# Side-chain replacements in a minibinder against RaiA

The binder covers the exposed β-sheet face of the ribosome-associated translation inhibitor RaiA, from the Bacteroidota/Chlorobiota group, and reaches adjoining loops and a helix. This surface mixes aromatic, polar and charged side chains, and the 80-residue minibinder meets it mainly with its third helix.

Target sequence: MQHTDHISGIKINIEAVDITIGDDVKDTIRKVITRLSRFYDRIEWADIYLEDKKEKSTKQKQVSIRLGIPGKDPFASEYGDDFHALLTDVEDKLQKQLERR

Starting binder: MITFDEFLQRAFEEGLRYLEENGTTDSRAAAREAIEYVLRENPGFDFSKFEADDAEPGETESYAFVYVVFKLREALERAA

The two are predicted to dock like this:
């Protein structure tokens, strides 16, 4: 599933593999991007990749985010069992990359 | 040996070819096949050579896959 959204002038592109993401996951994505934009005001877009590998027994889910900022593209991935937790973990990694400029 | 930027460009080009030849819009399948194709053509290429000091193992390969998926999606959107 492919979704495009906008928040505070930031283009949010979502690629969700073999899943339908509900409003609660979409809301978490919006909150993550909003918090990152308050931390760093030059974010232009975000590519958000979500996958659920249902054949696996553990760490079935993946979240990867690539941010568009001037210069380098901050990027992080996490694997686990809960998209909400993974989104938060990826946010923490991206925030650290934004701090290291 | 090709650079990481050259790898990404070749994978994107090969992914476009895959989409056209197979009459599909499946950017994920195209990206996976394209990356495998470019790796086969460049047997000395090693993602770990391009990893940042603070990157987790395999993060550069994950970056490449996600990059190609979204570049192909962008190309499909512009062609529509």
């Amino acid at each position: 599933m492919q979704h495009t959204d906008h928040i505070s002038g930031i283009k949010i592109n979502i690629e969700a593999v073999d899943i339908t993401i509900g409003d609660d996951v979409k809301d978490t994505i919006r909150k993550v991007i909003t918090r990152l934009s308050r931390f760093y005001d030059r974010i232009e877009w975000a590519d958000i990749y979500l996958e659920d590998k249902k054949e696996k027994s553990t760490k079935q889910k993946q979240v990867s985010i690539r941010l568009g900022i001037p210069g380098k593209d901050p990027f992080a991935s996490e694997y686990g069992d809960d998209f909400h937790a993974l989104l938060t973990d990826v946010e923490d990694k991206l925030q650290k990359q934004l701090e290291r400029r | 040996m090709i650079t990481f930027d050259e790898f990404l460009q070749r994978a994107f080009e090969e992914g476009l070819r895959y989409l056209e030849e197979n009459g599909t819009t499946d950017s994920r399948a195209a990206a996976r096949e394209a990356i495998e194709y470019v790796l086969r053509e460049n047997p000395g290429f090693d993602f770990s050579k391009f990893e940042a000091d603070d990157a987790e193992p395999g993060e550069t390969e994950s970056y490449a896959f996600v990059y190609v998926v979204f570049k192909l999606r962008e190309a499909l959107e512009r062609a529509a």

All structures and outcomes here are computed predictions, not measurements. Each round modifies the incumbent, the best design so far, and is compared with it. Target residues are identified as such; all others belong to the binder.

## Round 1: positions 63 and 71

With phenylalanine in place of Tyr63 and leucine in place of Lys71, both in helix 3, the design is inferior by the score. Phenylalanine still lies against target Arg66 and Phe75 but lacks the hydroxyl that bonded to target Asp73. Position 71 makes no lasting contact in either form, so the lost hydrogen bond is the likelier cause, although it is not tested alone.

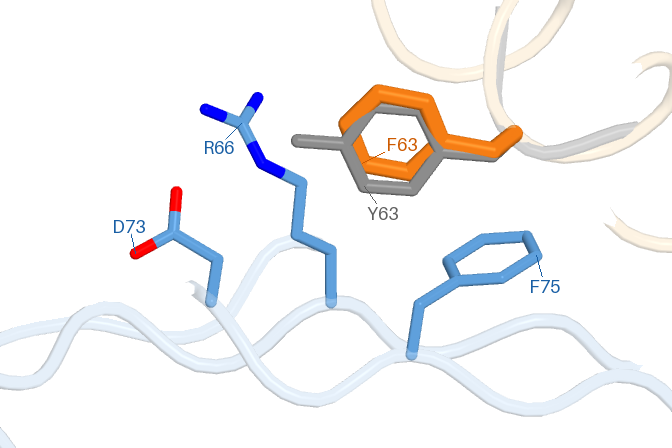
Phenylalanine (orange) in place of Tyr63 (gray), with target Arg66, Asp73 and Phe75 in blue. Each close-up shows one of several predicted models, with close polar atoms joined by dashes; the discussion ignores those that don't recur across predictions.

## Round 2: position 54

Glycine in place of loop residue Asp54 is predicted to be tolerated, and the incumbent stays. The salt bridge to target Arg100 disappears, as does the Tyr63 hydrogen bond. New contacts may compensate: Asp53 meets target Lys72, Ala55 meets target Phe75, and Glu59 takes over from Glu56 in pairing with target Lys93.

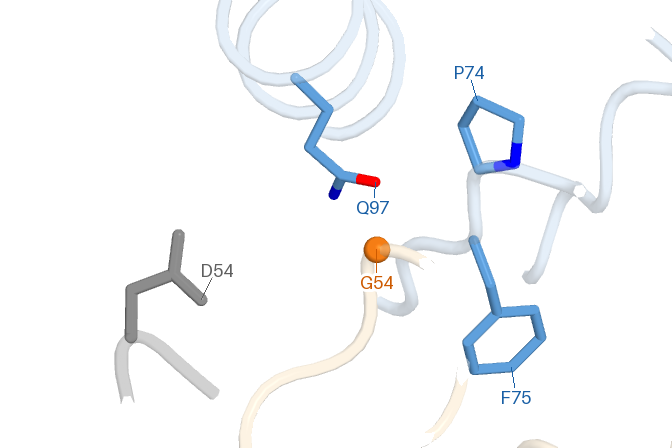
Glycine in place of Asp54 near target Pro74, Phe75 and Gln97, with the old binder superimposed on the new pose.

## Round 3: positions 65 and 73

Glycine in place of Phe65 and methionine in place of Arg73 have a strongly negative predicted effect. In the incumbent, Phe65 rests on target Tyr49, while Arg73 pairs with target Glu15 and hydrogen-bonds to target Thr4 and the backbone of target His3 and Ile14. The variant cannot be placed reliably on the target. Losing these contacts may contribute, as may glycine's tendency to loosen a helix.

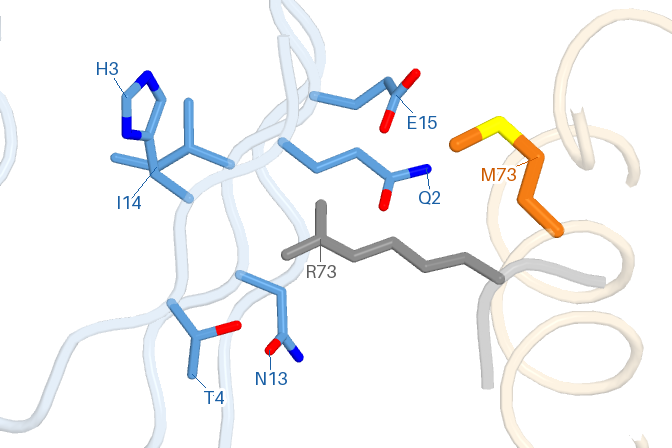
Methionine in place of Arg73, superimposed on the earlier pose near target His3, Thr4, Ile14 and Glu15.

## Round 4: position 62

Aspartate in place of Ser62, in helix 3, comes out ahead in the prediction and is carried forward. Serine touched only target Phe75. Aspartate keeps that contact and hydrogen-bonds to target Ser77 and Tyr79, while Glu59 gains a salt bridge to target Lys93. The carboxylate probably suits this site because it can accept bonds from both hydroxyl groups.

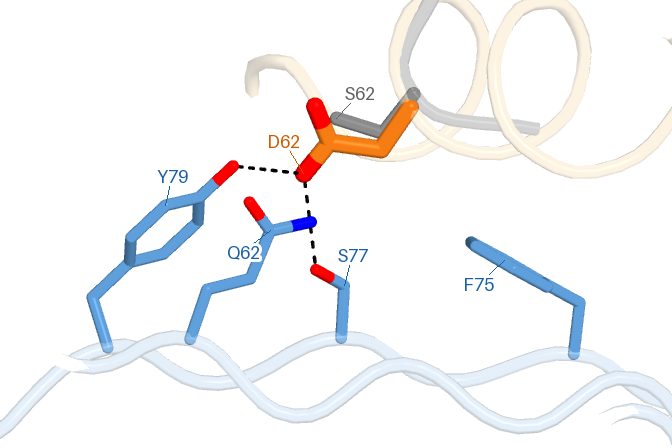
Aspartate in place of Ser62, beside target Phe75, Ser77 and Tyr79.

## Round 5: positions 59 and 62

With alanine in place of Glu59 and asparagine in place of Asp62, the modelled interface deteriorates. Alanine gives up the salt bridge to target Lys93 and a hydrogen bond to the backbone of target Ser77. Asparagine still bonds to target Tyr79 but no longer to target Ser77. Either loss may matter, despite a new salt bridge between Arg28 and target Asp18.

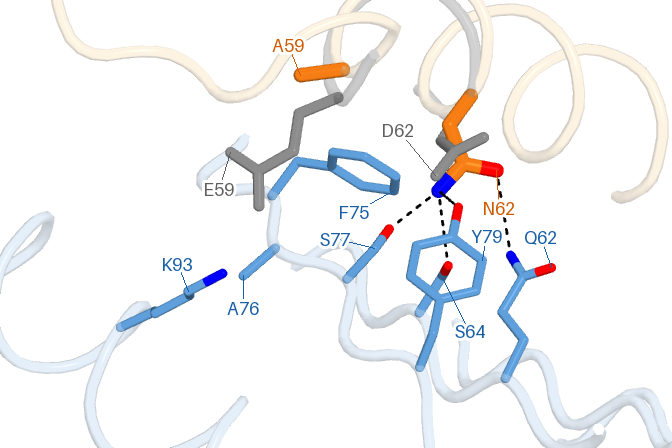
Alanine in place of Glu59 and asparagine in place of Asp62, with target Ser77, Tyr79 and Lys93.

## Round 6: positions 28 and 51

Alanine in place of Arg28 and aspartate in place of Glu51 give a design that is superior by the score and becomes the incumbent. Arg28, in helix 2, touched target Val17, hydrogen-bonded to target Tyr49 and paired with target Glu51. Alanine only grazes the valine, but Arg32 now forms the salt bridge, perhaps from a better position. Binder position 51, in a loop, has no steady contact before or after, and neither replacement can be credited alone.

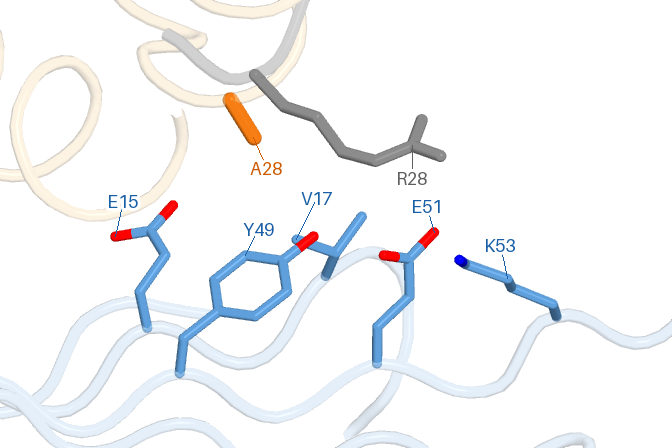
Alanine in place of Arg28, facing target Val17, Tyr49 and Glu51.

## Round 7: positions 56 and 62

Tryptophan in place of Glu56 and tyrosine in place of Asp62 are together predicted to be severely damaging. In the loop, tryptophan trades a salt bridge with target Lys93 for contacts with target Phe75 and the backbone of target Asp73. Tyrosine touches target Phe75 and Tyr79 but makes neither of aspartate's hydrogen bonds. Arg32 and Asp54 also lose their salt bridges, so aromatic bulk appears a poor exchange for these polar contacts.

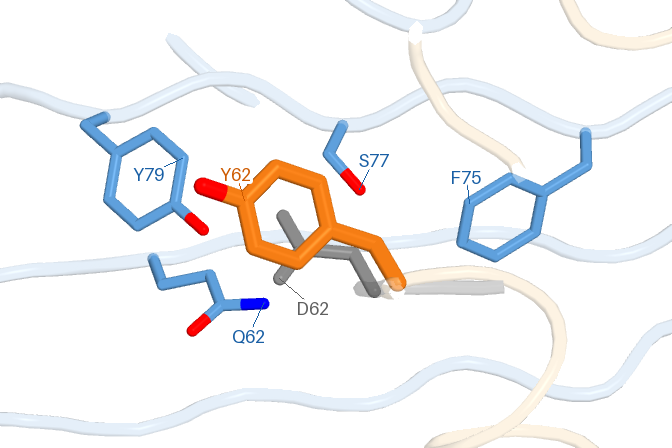
Tyrosine in place of Asp62, beside target Phe75, Ser77 and Tyr79.

## Round 8: position 62

Proline in place of Asp62 comes out behind in the prediction. It retains only the contact with target Phe75, and the preceding loop rearranges its salt bridges. Proline cannot hydrogen-bond to target Ser77 or Tyr79 through its side chain, which plausibly explains the decline, and it may also distort the helix.

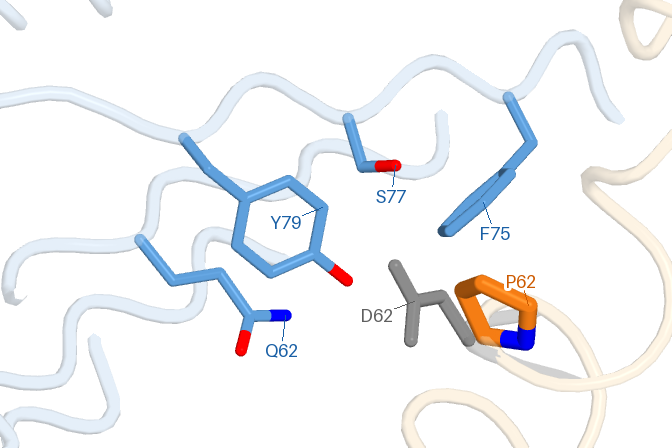
Proline in place of Asp62, with target Phe75, Ser77 and Tyr79.

## Round 9: position 70

Glutamate in place of Phe70, in helix 3, is far inferior by the score. The ring spanned two strands, covering target Asn13, Ile14, Glu15, Asp47 and Ile48. Glutamate touches only target Asp47, which shares its negative charge. Lost packing and repulsion probably act together.

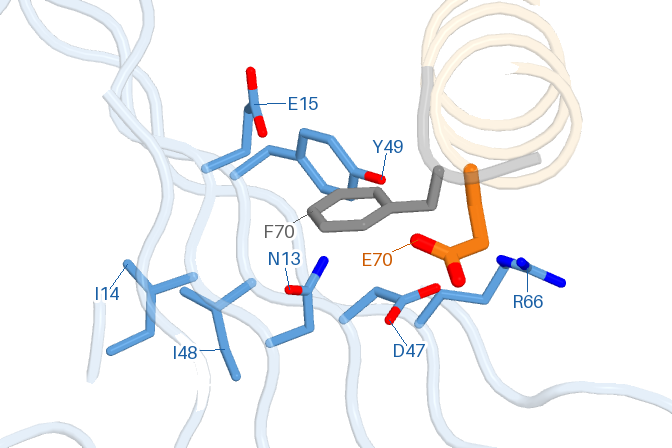
Glutamate in place of Phe70, over target Asn13, Glu15, Asp47 and Ile48.

## Round 10: positions 59 and 62

For aspartate in place of Glu59 combined with serine in place of Asp62, the predicted effect is negative. The shorter acid at position 59 loses its links to target Lys93 and the backbone of target Ser77. Serine bonds to target Tyr79 but not target Ser77. This pair alone cannot show which loss matters more.

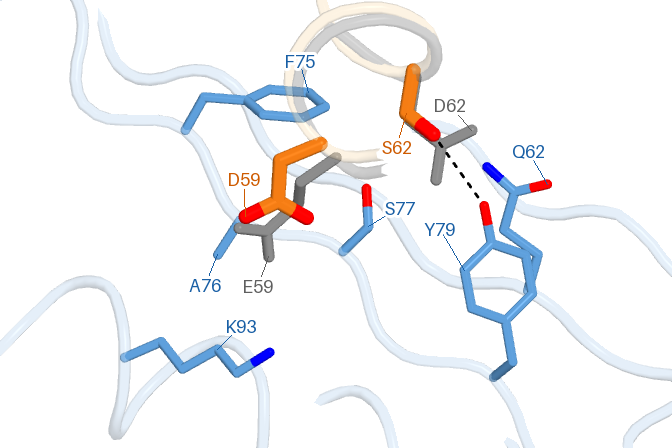
Aspartate in place of Glu59 and serine in place of Asp62, near target Ser77, Tyr79 and Lys93.

## Round 11: position 59

Aspartate in place of Glu59, on its own, is about level by the score and is not retained. The same salt bridge and backbone bond vanish, leaving faint contact with target Phe75 and Ser77. Those links therefore seem dispensable, which points to serine at position 62 as the main liability in round 10.

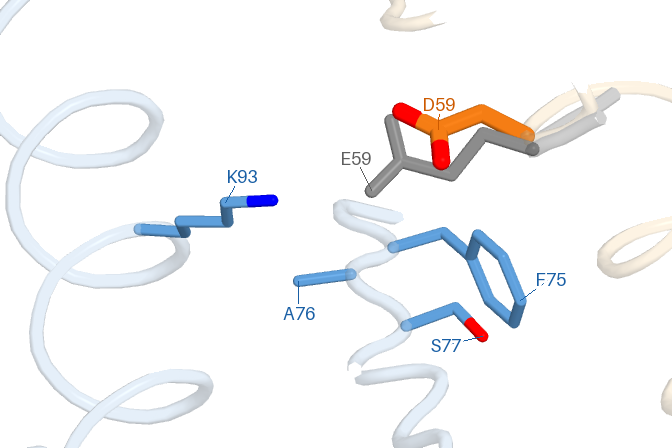
Aspartate in place of Glu59, with target Phe75, Ser77 and Lys93.

## Round 12: position 77

Aspartate in place of Glu77 has an essentially neutral predicted effect, leaving the incumbent in place. Glutamate, late in helix 3, only brushed target Lys11, and aspartate has no stable partner. There was apparently little to lose at this edge.

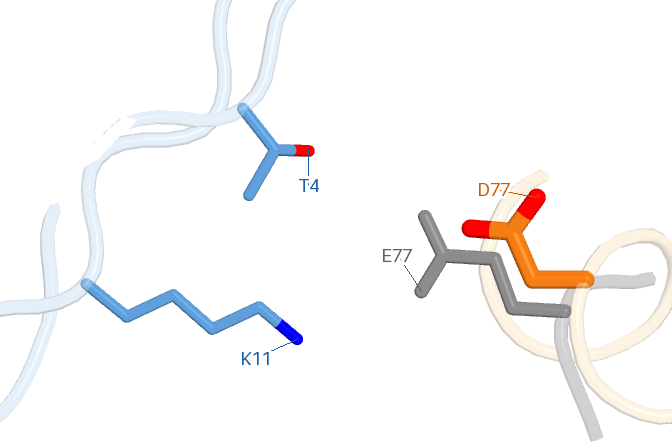
Aspartate in place of Glu77, near target Thr4 and Lys11.

## Round 13: position 73

Asparagine in place of Arg73 is predicted to be tolerated, without displacing the incumbent. Arginine's network with target Gln2, His3, Thr4, Ile14 and Glu15 shrinks to a hydrogen bond with that glutamate. The contacts do not explain why this costs so little.

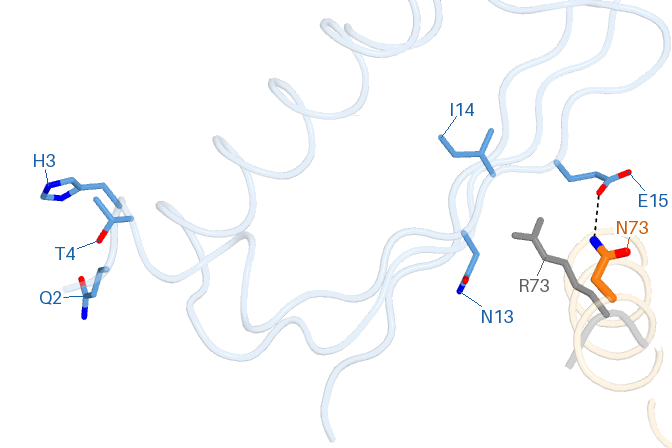
Asparagine in place of Arg73, with target His3, Thr4, Ile14 and Glu15.

## Round 14: positions 63 and 66

With arginine in place of Tyr63 and alanine in place of Val66, the modelled interface deteriorates sharply. Tyr63 lay against target Arg66 and Phe75 and bonded to target Asp73, while Val66 bridged target Tyr49 and Phe75. No dependable arrangement of the complex emerges for the variant. A positive charge beside target Arg66 and a gap in the central packing are both plausible causes.

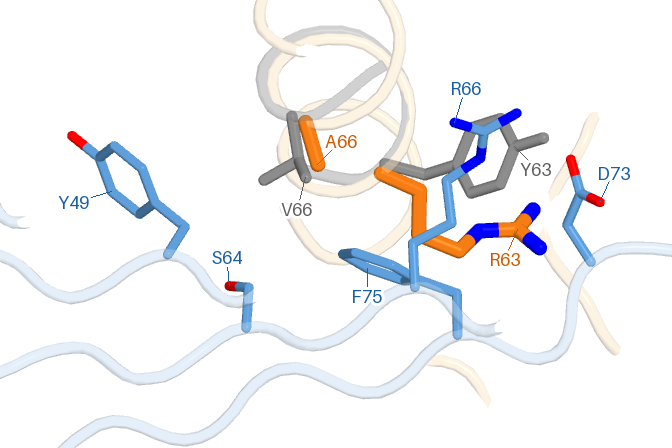
Arginine in place of Tyr63 and alanine in place of Val66, superimposed on the earlier pose with target Tyr49, Arg66, Asp73 and Phe75.

## Round 15: positions 53 and 65

Glycine in place of Asp53 and leucine in place of Phe65 are jointly predicted to be advantageous, and both are kept. Glycine lightly touches target Lys72 and Asp73, where aspartate had no steady contact, and leucine engages target Tyr49 less than the ring did. Arg32 now hydrogen-bonds to that tyrosine, and Asp54 exchanges its salt bridge with target Arg100 for a backbone-to-backbone bond with target Asp73. A more flexible loop or extra room around the tyrosine could be responsible.

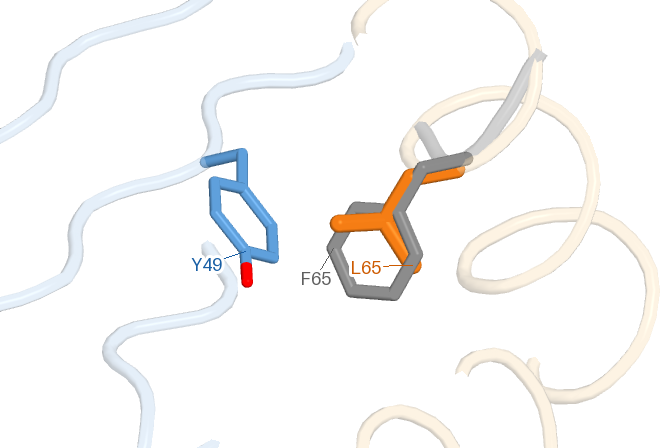
Leucine in place of Phe65, beside target Tyr49.

## Round 16: positions 53 and 59

Aspartate in place of both Gly53 and Glu59 comes out about even in the prediction, so the incumbent stands. Position 53 loses its light contacts, and position 59 again gives up its polar links. Asp54 drops its bonds to target Asp73 and Gln97 and regains target Arg100. The two loop arrangements may be comparable, which indirectly suggests that Leu65 contributed in round 15.

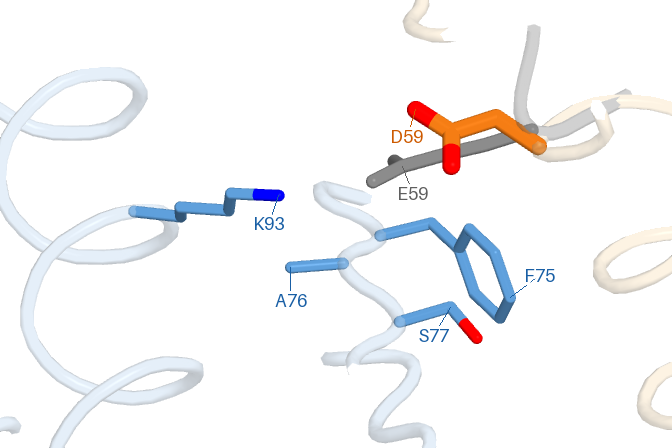
Aspartate in place of Glu59, near target Phe75, Ala76, Ser77 and Lys93.

## The resulting design and the target's preferences

The best design is that of round 15, which is far superior to the start by the score and has a confidently predicted interface. It carries the replacements Ala28, Asp51, Gly53, Asp62 and Leu65.

Final binder: MITFDEFLQRAFEEGLRYLEENGTTDSAAAAREAIEYVLRENPGFDFSKFDAGDAEPGETEDYALVYVVFKLREALERAA

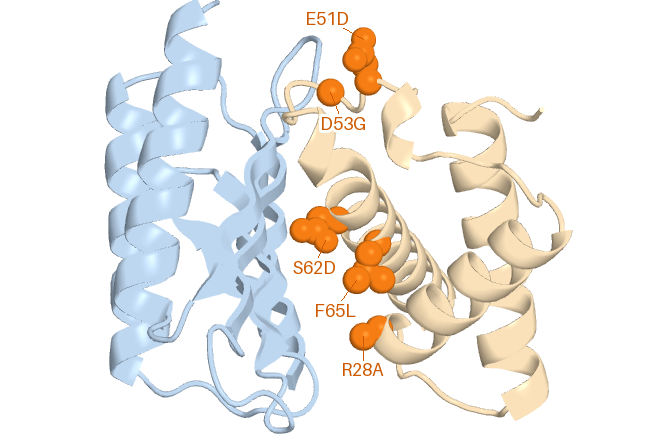
The final complex, with the target pale blue, the binder pale orange and side chains that differ from the start as orange spheres.

The predictions favor an interface carried by the middle of helix 3. Position 70 suits a broad nonpolar ring across the target's strands, and position 62 suits an aspartate that bonds to both target Ser77 and Tyr79. Evidence from paired replacements also supports a tyrosine at position 63, reaching target Asp73, and a hydrophobic side chain such as valine at position 66, between target Tyr49 and Phe75.

Around this core, smaller side chains at positions 28 and 65 are favored in the combinations tried, with Arg32 engaging target Tyr49 and Glu51. Positions 54, 59, 73 and 77 each accept a shorter residue, even where a modelled salt bridge is lost. The predictions argue against an acid at position 70 beside target Asp47, against giving up the paired hydrogen bonds at position 62, and against removing the contacts of positions 63 and 66, or 65 and 73, together.